Researcher: This site on a Balneolaceae NUDIX hydrolase mixes oily and aromatic side chains with lysines and acids, mostly on helices. A binder has to cover the former while accommodating the charges. Ours is a 64-residue minibinder.

Target: MQRIKAAGGVLFRYKDSLAEILLIKRNGFWDLPKGKVENRESIEKAAMREVEEETGVKNIFIRSYLCETYHEYVQKGKAYGKTTYWYLMDANGFDGDTKPQTEEGITETEWTHLKKAFTIAHFDNLKSVIAEASKNLYK

Starting binder: MTEEQKAFREAAERLADALEDARRASGSGRSRKRSRGSYSFANLSPEDAKRIDKATDEFLKLVD

Structure prediction before any mutation:
């Protein structure tokens, strides 16, 4: 089984004193932005790069490490084990439009209140990451 | 920290703990694909599922 390292983040902002996090719609499912760690790239740098690439948000700031998740999948007949390292990220006053990375199958981005984010996330691993982030946010 | 903020953080902690405990009990966080693409922890026990559901309900009451 091939092992893969990935990194991503819960990118948050406050609007009207309520926390929102940025979700992406990848292949029809709401997900957090993340991608593979590249050669000679630190895990933190990969997390920031992938979030910026997949959402178009720029100049994000890592606030803290959250957790890691692991899952296995099969693609084109090969088995993979992916560990993803998750960071809490501040949108840092970004005031531009988000831009989903359509060439990677991402069709939408959405700033989502914590309640909606937790309920539309389809994966238990994803819910775990959002719950961990919520420990460091206001409702 | 206000009492409301403390209650929110505590509910988030209970939910995160329930999910992490279930992940560990199911073995290394493996997921099994279900119909229509949803995923849950492999071998999720009824007890763990109930704990997750209870913690989820308590958390969501405070977010709104």
């Amino acid at each position: 089984m091939q092992r893969i390292k990935a990194a991503g983040g819960v990118l948050f902002r406050y609007k009207d004193s309520l926390a929102e996090i940025l979700l992406i719609k990848r292949n029809g499912f709401w997900d957090l932005p993340k991608g593979k760690v590249e050669n000679r790239e630190s895990i933190e740098k990969a997390a920031m790069r992938e979030v910026e690439e997949e959402t178009g948000v720029k100049n994000i700031f890592i606030r803290s490490y959250l957790c890691e998740t692991y899952h296995e999948y099969v693609q084109k007949g090969k088995a993979y084990g992916k560990t993803t390292y998750w960071y809490l990220m501040d949108a840092n006053g970004f005031d531009g439009d988000t831009k989903p990375q359509t060439e990677e199958g991402i069709t939408e981005t959405e700033w989502t209140h914590l309640k909606k984010a937790f309920t539309i996330a389809h994966f238990d691993n994803l819910k775990s990451v959002i719950a961990e982030a919520s420990k460091n946010l206001y409702k | 920290m206000t009492e409301e903020q403390k209650a929110f953080r505590e509910a988030a902690e209970r939910l995160a703990d329930a999910l992490e405990d279930a992940r560990r009990a199911s073995g290394s966080g493996r997921s099994r694909k279900r119909s229509r693409g949803s995923y849950s922890f492999a071998n999720l026990s009824p007890e763990d599922a109930k704990r997750i559901d209870k913690a989820t309900d308590e958390f969501l009451k405070l977010v709104d």

Modeller: Every structure and effect here is computed from predicted complexes, and none is measured.

Researcher: Take L to F at position 19, in the binder's first helix, where leucine meets target F118, K127 and S128. Does this replacement raise, lower or preserve binding?

Modeller: It is predicted to preserve it, so the parent sequence stays. The pose shifts and binder M1 and F41 gain contacts, but the ring meets the same partners as leucine.

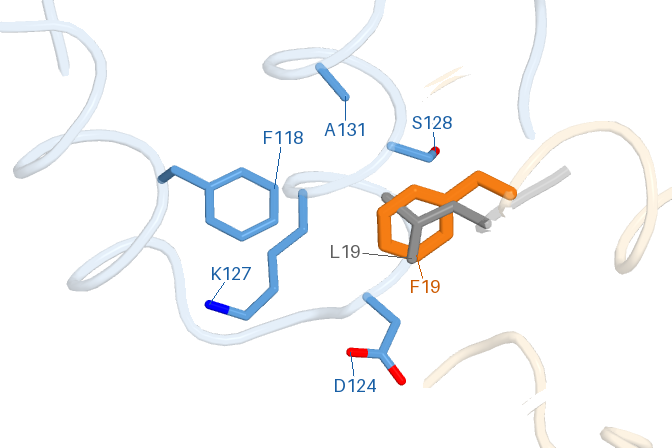
L to F at position 19 near target F118, K127 and S128, with the old side chain gray, the new orange and target residues blue. These views use one predicted model apiece and draw its polar contacts as dashes; the text goes by what most predictions agree on, which may be fewer bonds.

Researcher: Rate F to M at position 41 for affinity. This loop residue lies against target D124 and hydrogen-bonds to it through the backbone.

Modeller: Negative in the prediction, with no reliable placement of the binder. Flexible methionine may support the loop less well than a flat ring.

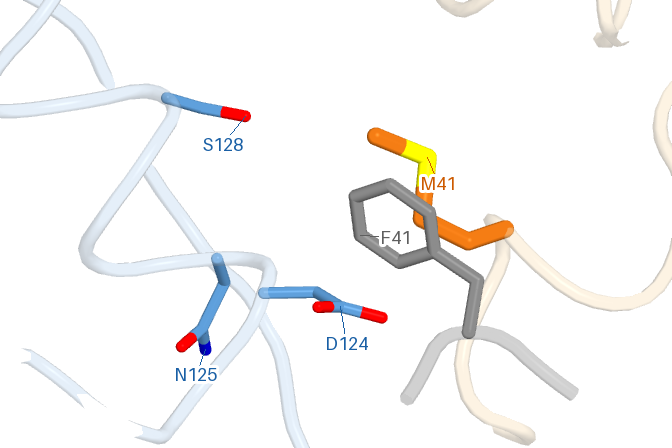
F to M at position 41, with target D124, N125 and S128.

Researcher: Does the candidate with G to P at position 37 lose affinity? That loop glycine only grazes target F123.

Modeller: Yes, a loss is predicted, and the binding mode becomes uncertain. Proline may forbid a backbone shape that glycine allows.

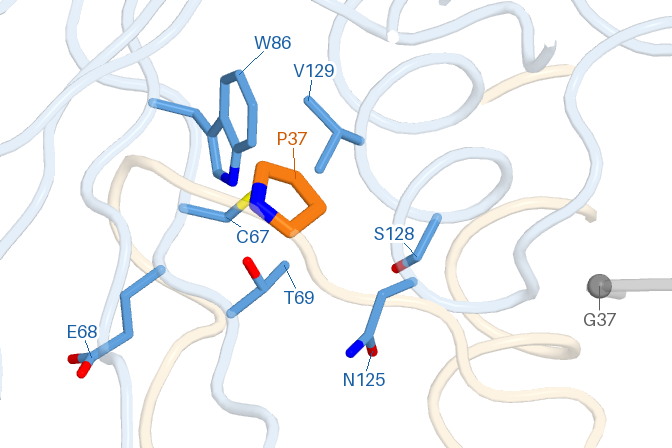
G to P at position 37, overlaid on the parent's pose near target E68, T69 and N125.

Researcher: What does A to L at position 16 do to binding? This first-helix alanine touches target A131 and K135.

Modeller: It preserves predicted binding and is not kept. Leucine reaches target S128, A131 and E132, and binder E4 pairs with target K115, but binder A12 and L15 lose contacts as the pose moves. The changes may cancel.

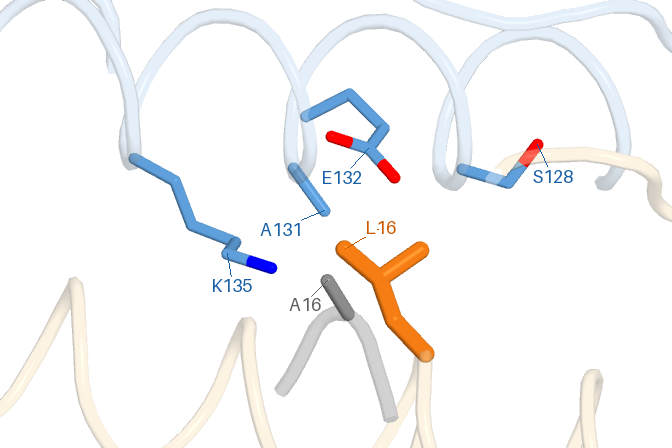
A to L at position 16, with target S128, A131, E132 and K135.

Researcher: Rate L to E at position 15, where the first helix rests on target F118 and A131.

Modeller: Strongly negative for predicted affinity, leaving no trustworthy pose. Burying a carboxylate against those nonpolar groups probably costs too much.

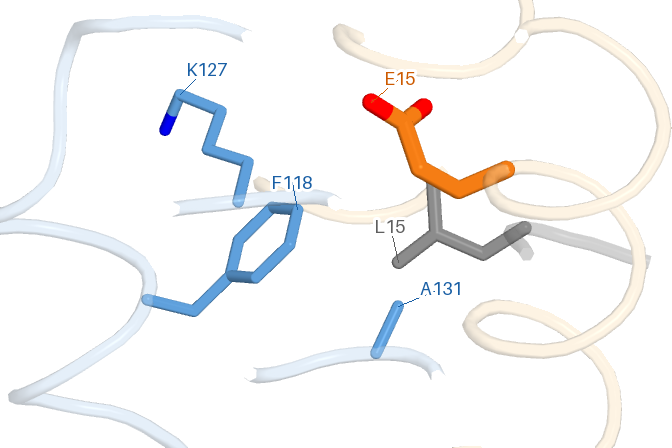
L to E at position 15, with target F118, K127 and A131.

Researcher: Is affinity lost with R to L at position 9? This first-helix arginine just brushes target K135.

Modeller: Yes, the predicted loss is large, and the complex is unresolved. So faint a contact doesn't explain that, though leucine may suit a partly exposed position poorly.

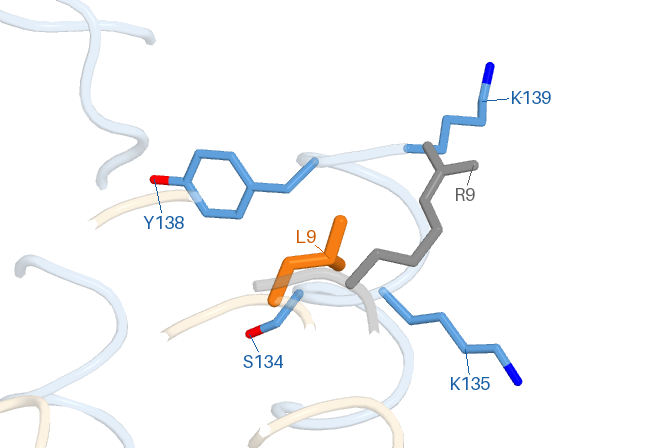
R to L at position 9, with target S134, K135, Y138 and K139.

Researcher: How does binding respond to D to Q at position 64? The binder's terminal aspartate has only marginal contact with target K115.

Modeller: Predicted binding rises, and this becomes the parent sequence. Glutamine touches target L18 and forms backbone hydrogen bonds with target L114 and K115, although binder L60 leaves K115. A neutral side chain probably settles more easily beside leucine.

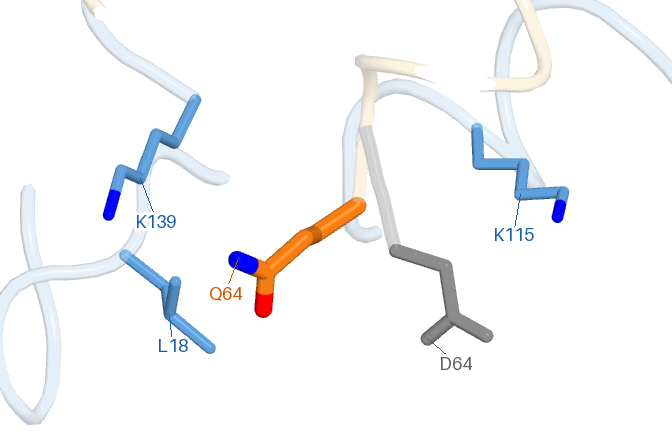
D to Q at position 64, with target L18, K115 and K139.

Researcher: Rate E to Y at position 13, a first-helix glutamate lying against target K135.

Modeller: Very negative in the model, which cannot place the binder with confidence. The lysine may favor a nearby acid over a bulky ring.

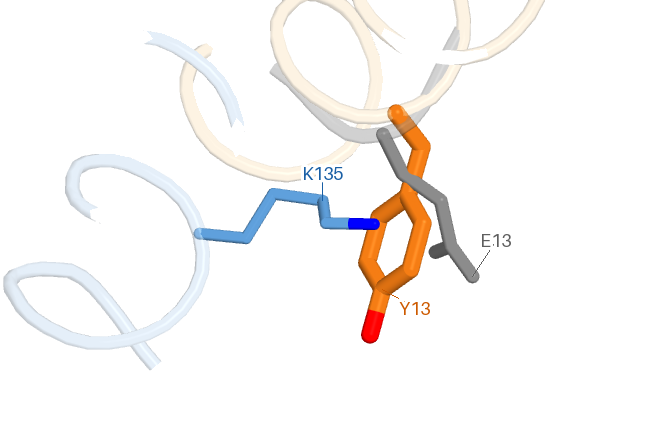
E to Y at position 13, with target K135.

Researcher: Does Q to Y at position 5 cost affinity? This glutamine, early in the first helix, leans on target Y138.

Modeller: Yes, a great deal by prediction, and no dependable pose emerges. Two tyrosines can stack, but the geometry here may need a slimmer polar chain.

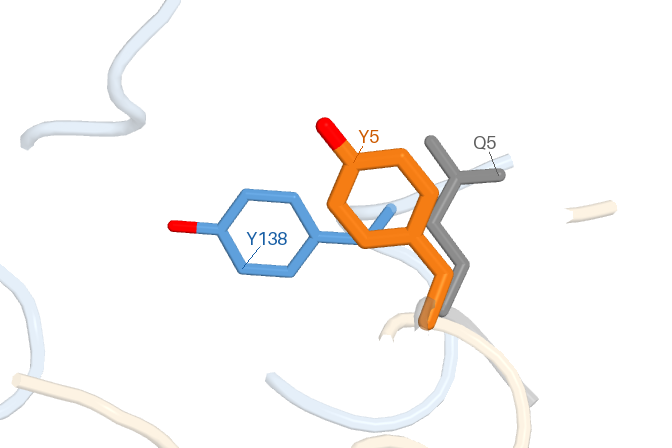
Q to Y at position 5, with target Y138.

Researcher: Does S to G at position 28 raise, lower or preserve binding? The loop serine touches target Y70.

Modeller: It preserves it in the model, and the parent stays. Glycine hardly reaches Y70, suggesting that the serine's contact contributes little.

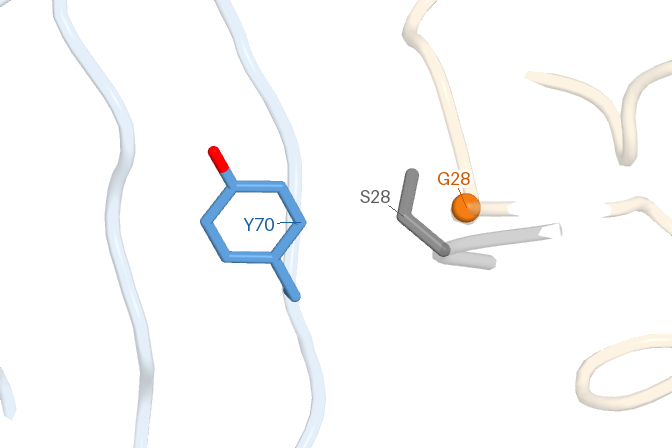
S to G at position 28, with target Y70.

Researcher: Rate Q to I at position 5, again the glutamine against target Y138.

Modeller: Sharply negative for computed affinity, with the pose in doubt. Since both an aromatic and a branched side chain fare badly, glutamine's flexibility or amide may matter.

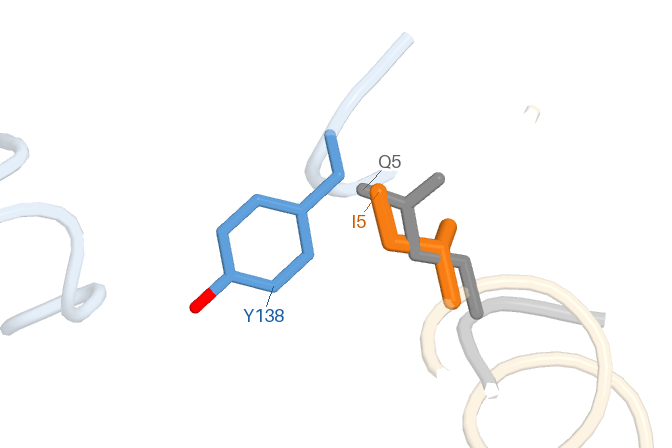
Q to I at position 5, with target Y138.

Researcher: Does L to F at position 19 lose affinity in the current parent, which carries Q64? Here the leucine contacts only target S128.

Modeller: No, it gains predicted affinity and becomes the parent sequence. The pose shifts, phenylalanine spans target F118, K127 and S128, and binder S40 hydrogen-bonds to the backbone of target Y70. The ring may help this time because it restores contacts that leucine no longer makes.

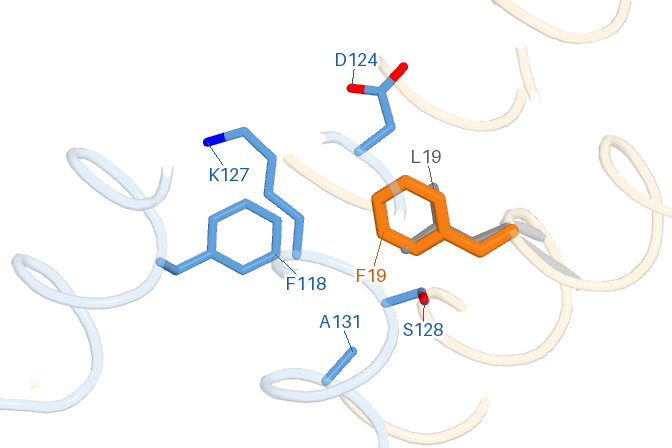
L to F at position 19 in the Q64 background, with target F118, K127 and S128.

Researcher: What happens to binding with E to N at position 13 plus F to P at position 19? The glutamate touches target K135, and the ring covers target F118, K127 and S128.

Modeller: Predicted binding falls steeply, with no credible arrangement. Proline could disrupt the helix and asparagine removes a charge, but their effects can't be separated.

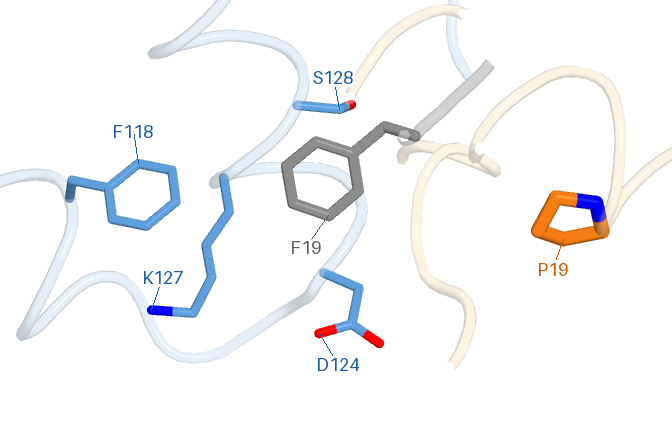
F to P at position 19, overlaid on the parent's pose near target F118, K127 and S128.

Researcher: Rate Q to L at position 64. The glutamine now touches target L18 and shares a backbone hydrogen bond with target K115.

Modeller: Null in the prediction, so glutamine stays. Leucine meets target L18 and Y138, and binder F8 gains target L114 and K115 as binder V63 loses them. Either neutral residue seems acceptable here.

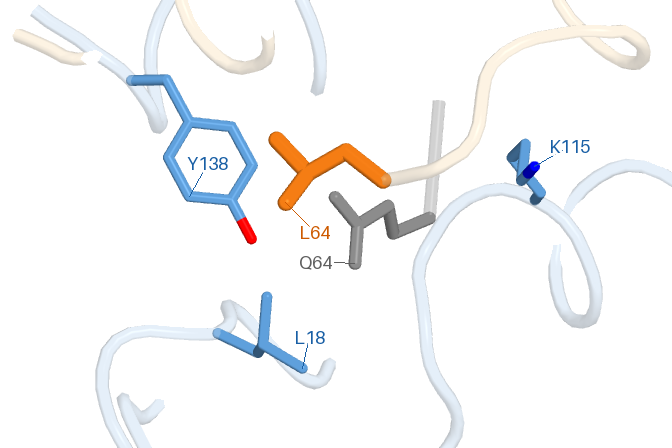
Q to L at position 64, with target L18, K115 and Y138.

Researcher: Is affinity lost with F to L at position 59, where the second helix contacts target F118 and S134?

Modeller: Yes, the computed drop is large. Leucine keeps F118 but misses S134. The pose moves, and although binder F8 gains contacts, binder F19 leaves F118 and binder A12 leaves S134 and K135. The larger ring probably holds both helices in register.

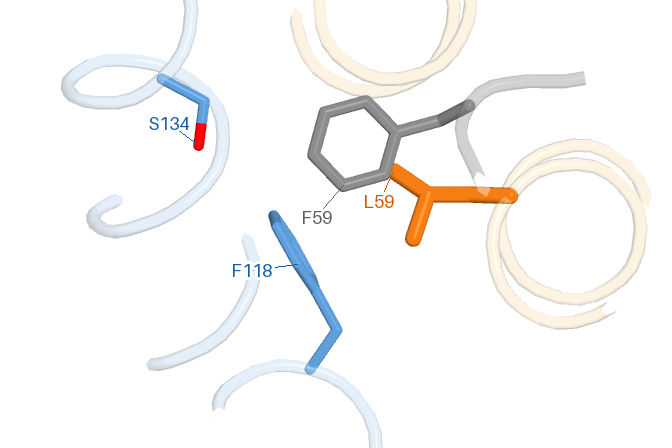
F to L at position 59, with target F118 and S134.

Researcher: How does binding change with T to S at position 56 and V to A at position 63? The second-helix threonine meets target F118, and the tail valine meets target L114 and K115.

Modeller: It is predicted to rise, and both replacements enter the parent sequence. Serine retains F118 and alanine retains K115. Binder F8 gains L114 and binder L60 regains K115, while binder Y39 loses target N125. Smaller side chains may let their neighbors approach, but neither can be credited alone.

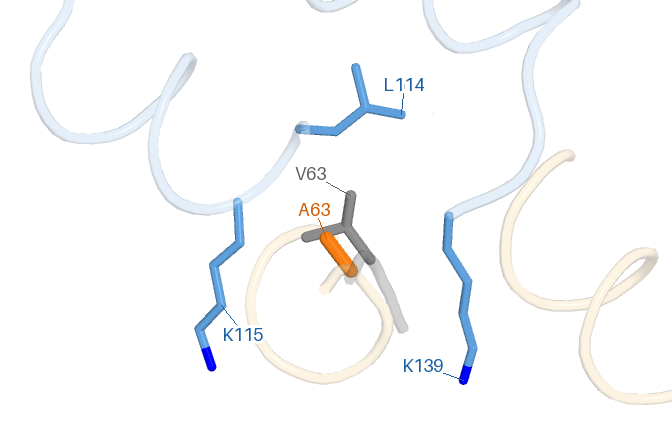
V to A at position 63, with target L114, K115 and K139.

Researcher: Rate S to E at position 40. This loop serine hydrogen-bonds to target N125 and, backbone to backbone, to target Y70.

Modeller: Null for predicted affinity, so serine remains. Glutamate lies against target F123 and N125, perhaps offsetting the lost hydrogen bonds and binder F41's departure from target N125 and S128.

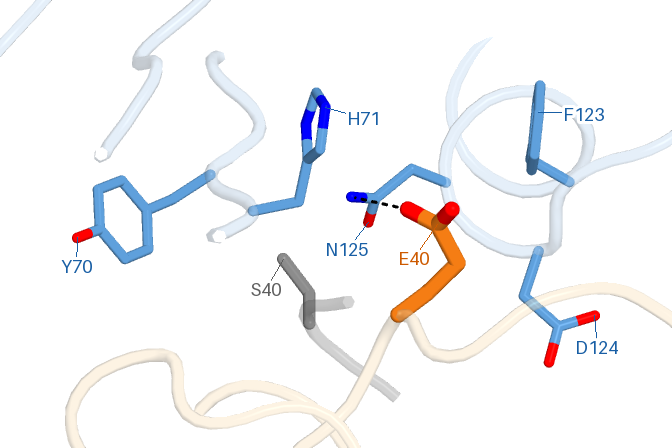
S to E at position 40, with target Y70, F123 and N125.

Researcher: Which design is best overall, and what does this target want?

Modeller: The one carrying F19, S56, A63 and Q64, predicted to bind far better than the start, with a confidently modelled interface.

Final binder: MTEEQKAFREAAERLADAFEDARRASGSGRSRKRSRGSYSFANLSPEDAKRIDKASDEFLKLAQ

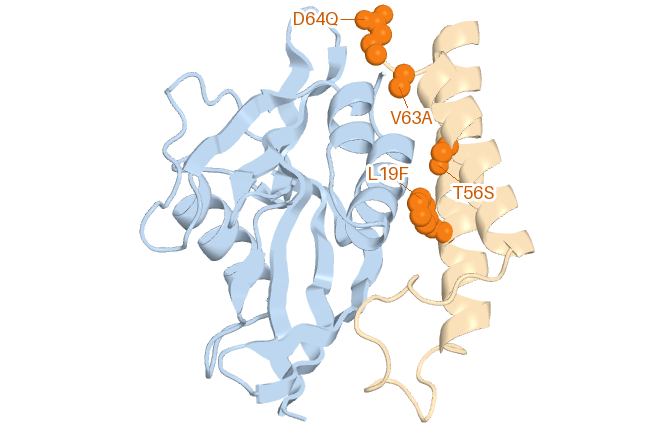
The final complex, with the target pale blue, the binder pale orange and changed side chains as orange spheres.

Modeller: The predictions favor a nonpolar cluster around target F118, formed by binder L15, F19 and F59, with F59 also reaching target S134. Binder F8 covers target L114, while loop aromatics Y39 and F41 meet target F123 and D124.

Along target K135 and Y138, they favor keeping the binder's polar Q5, R9 and E13. They also favor a neutral residue at binder position 64 beside target L18, and small residues at 56 and 63, taken as a pair. Binder positions 16, 28 and 40 tolerate the replacements tried.

They argue against an acid at binder position 15, losing the rings at 41 or 59, proline at 37, and hydrophobic replacements for those polar first-helix residues.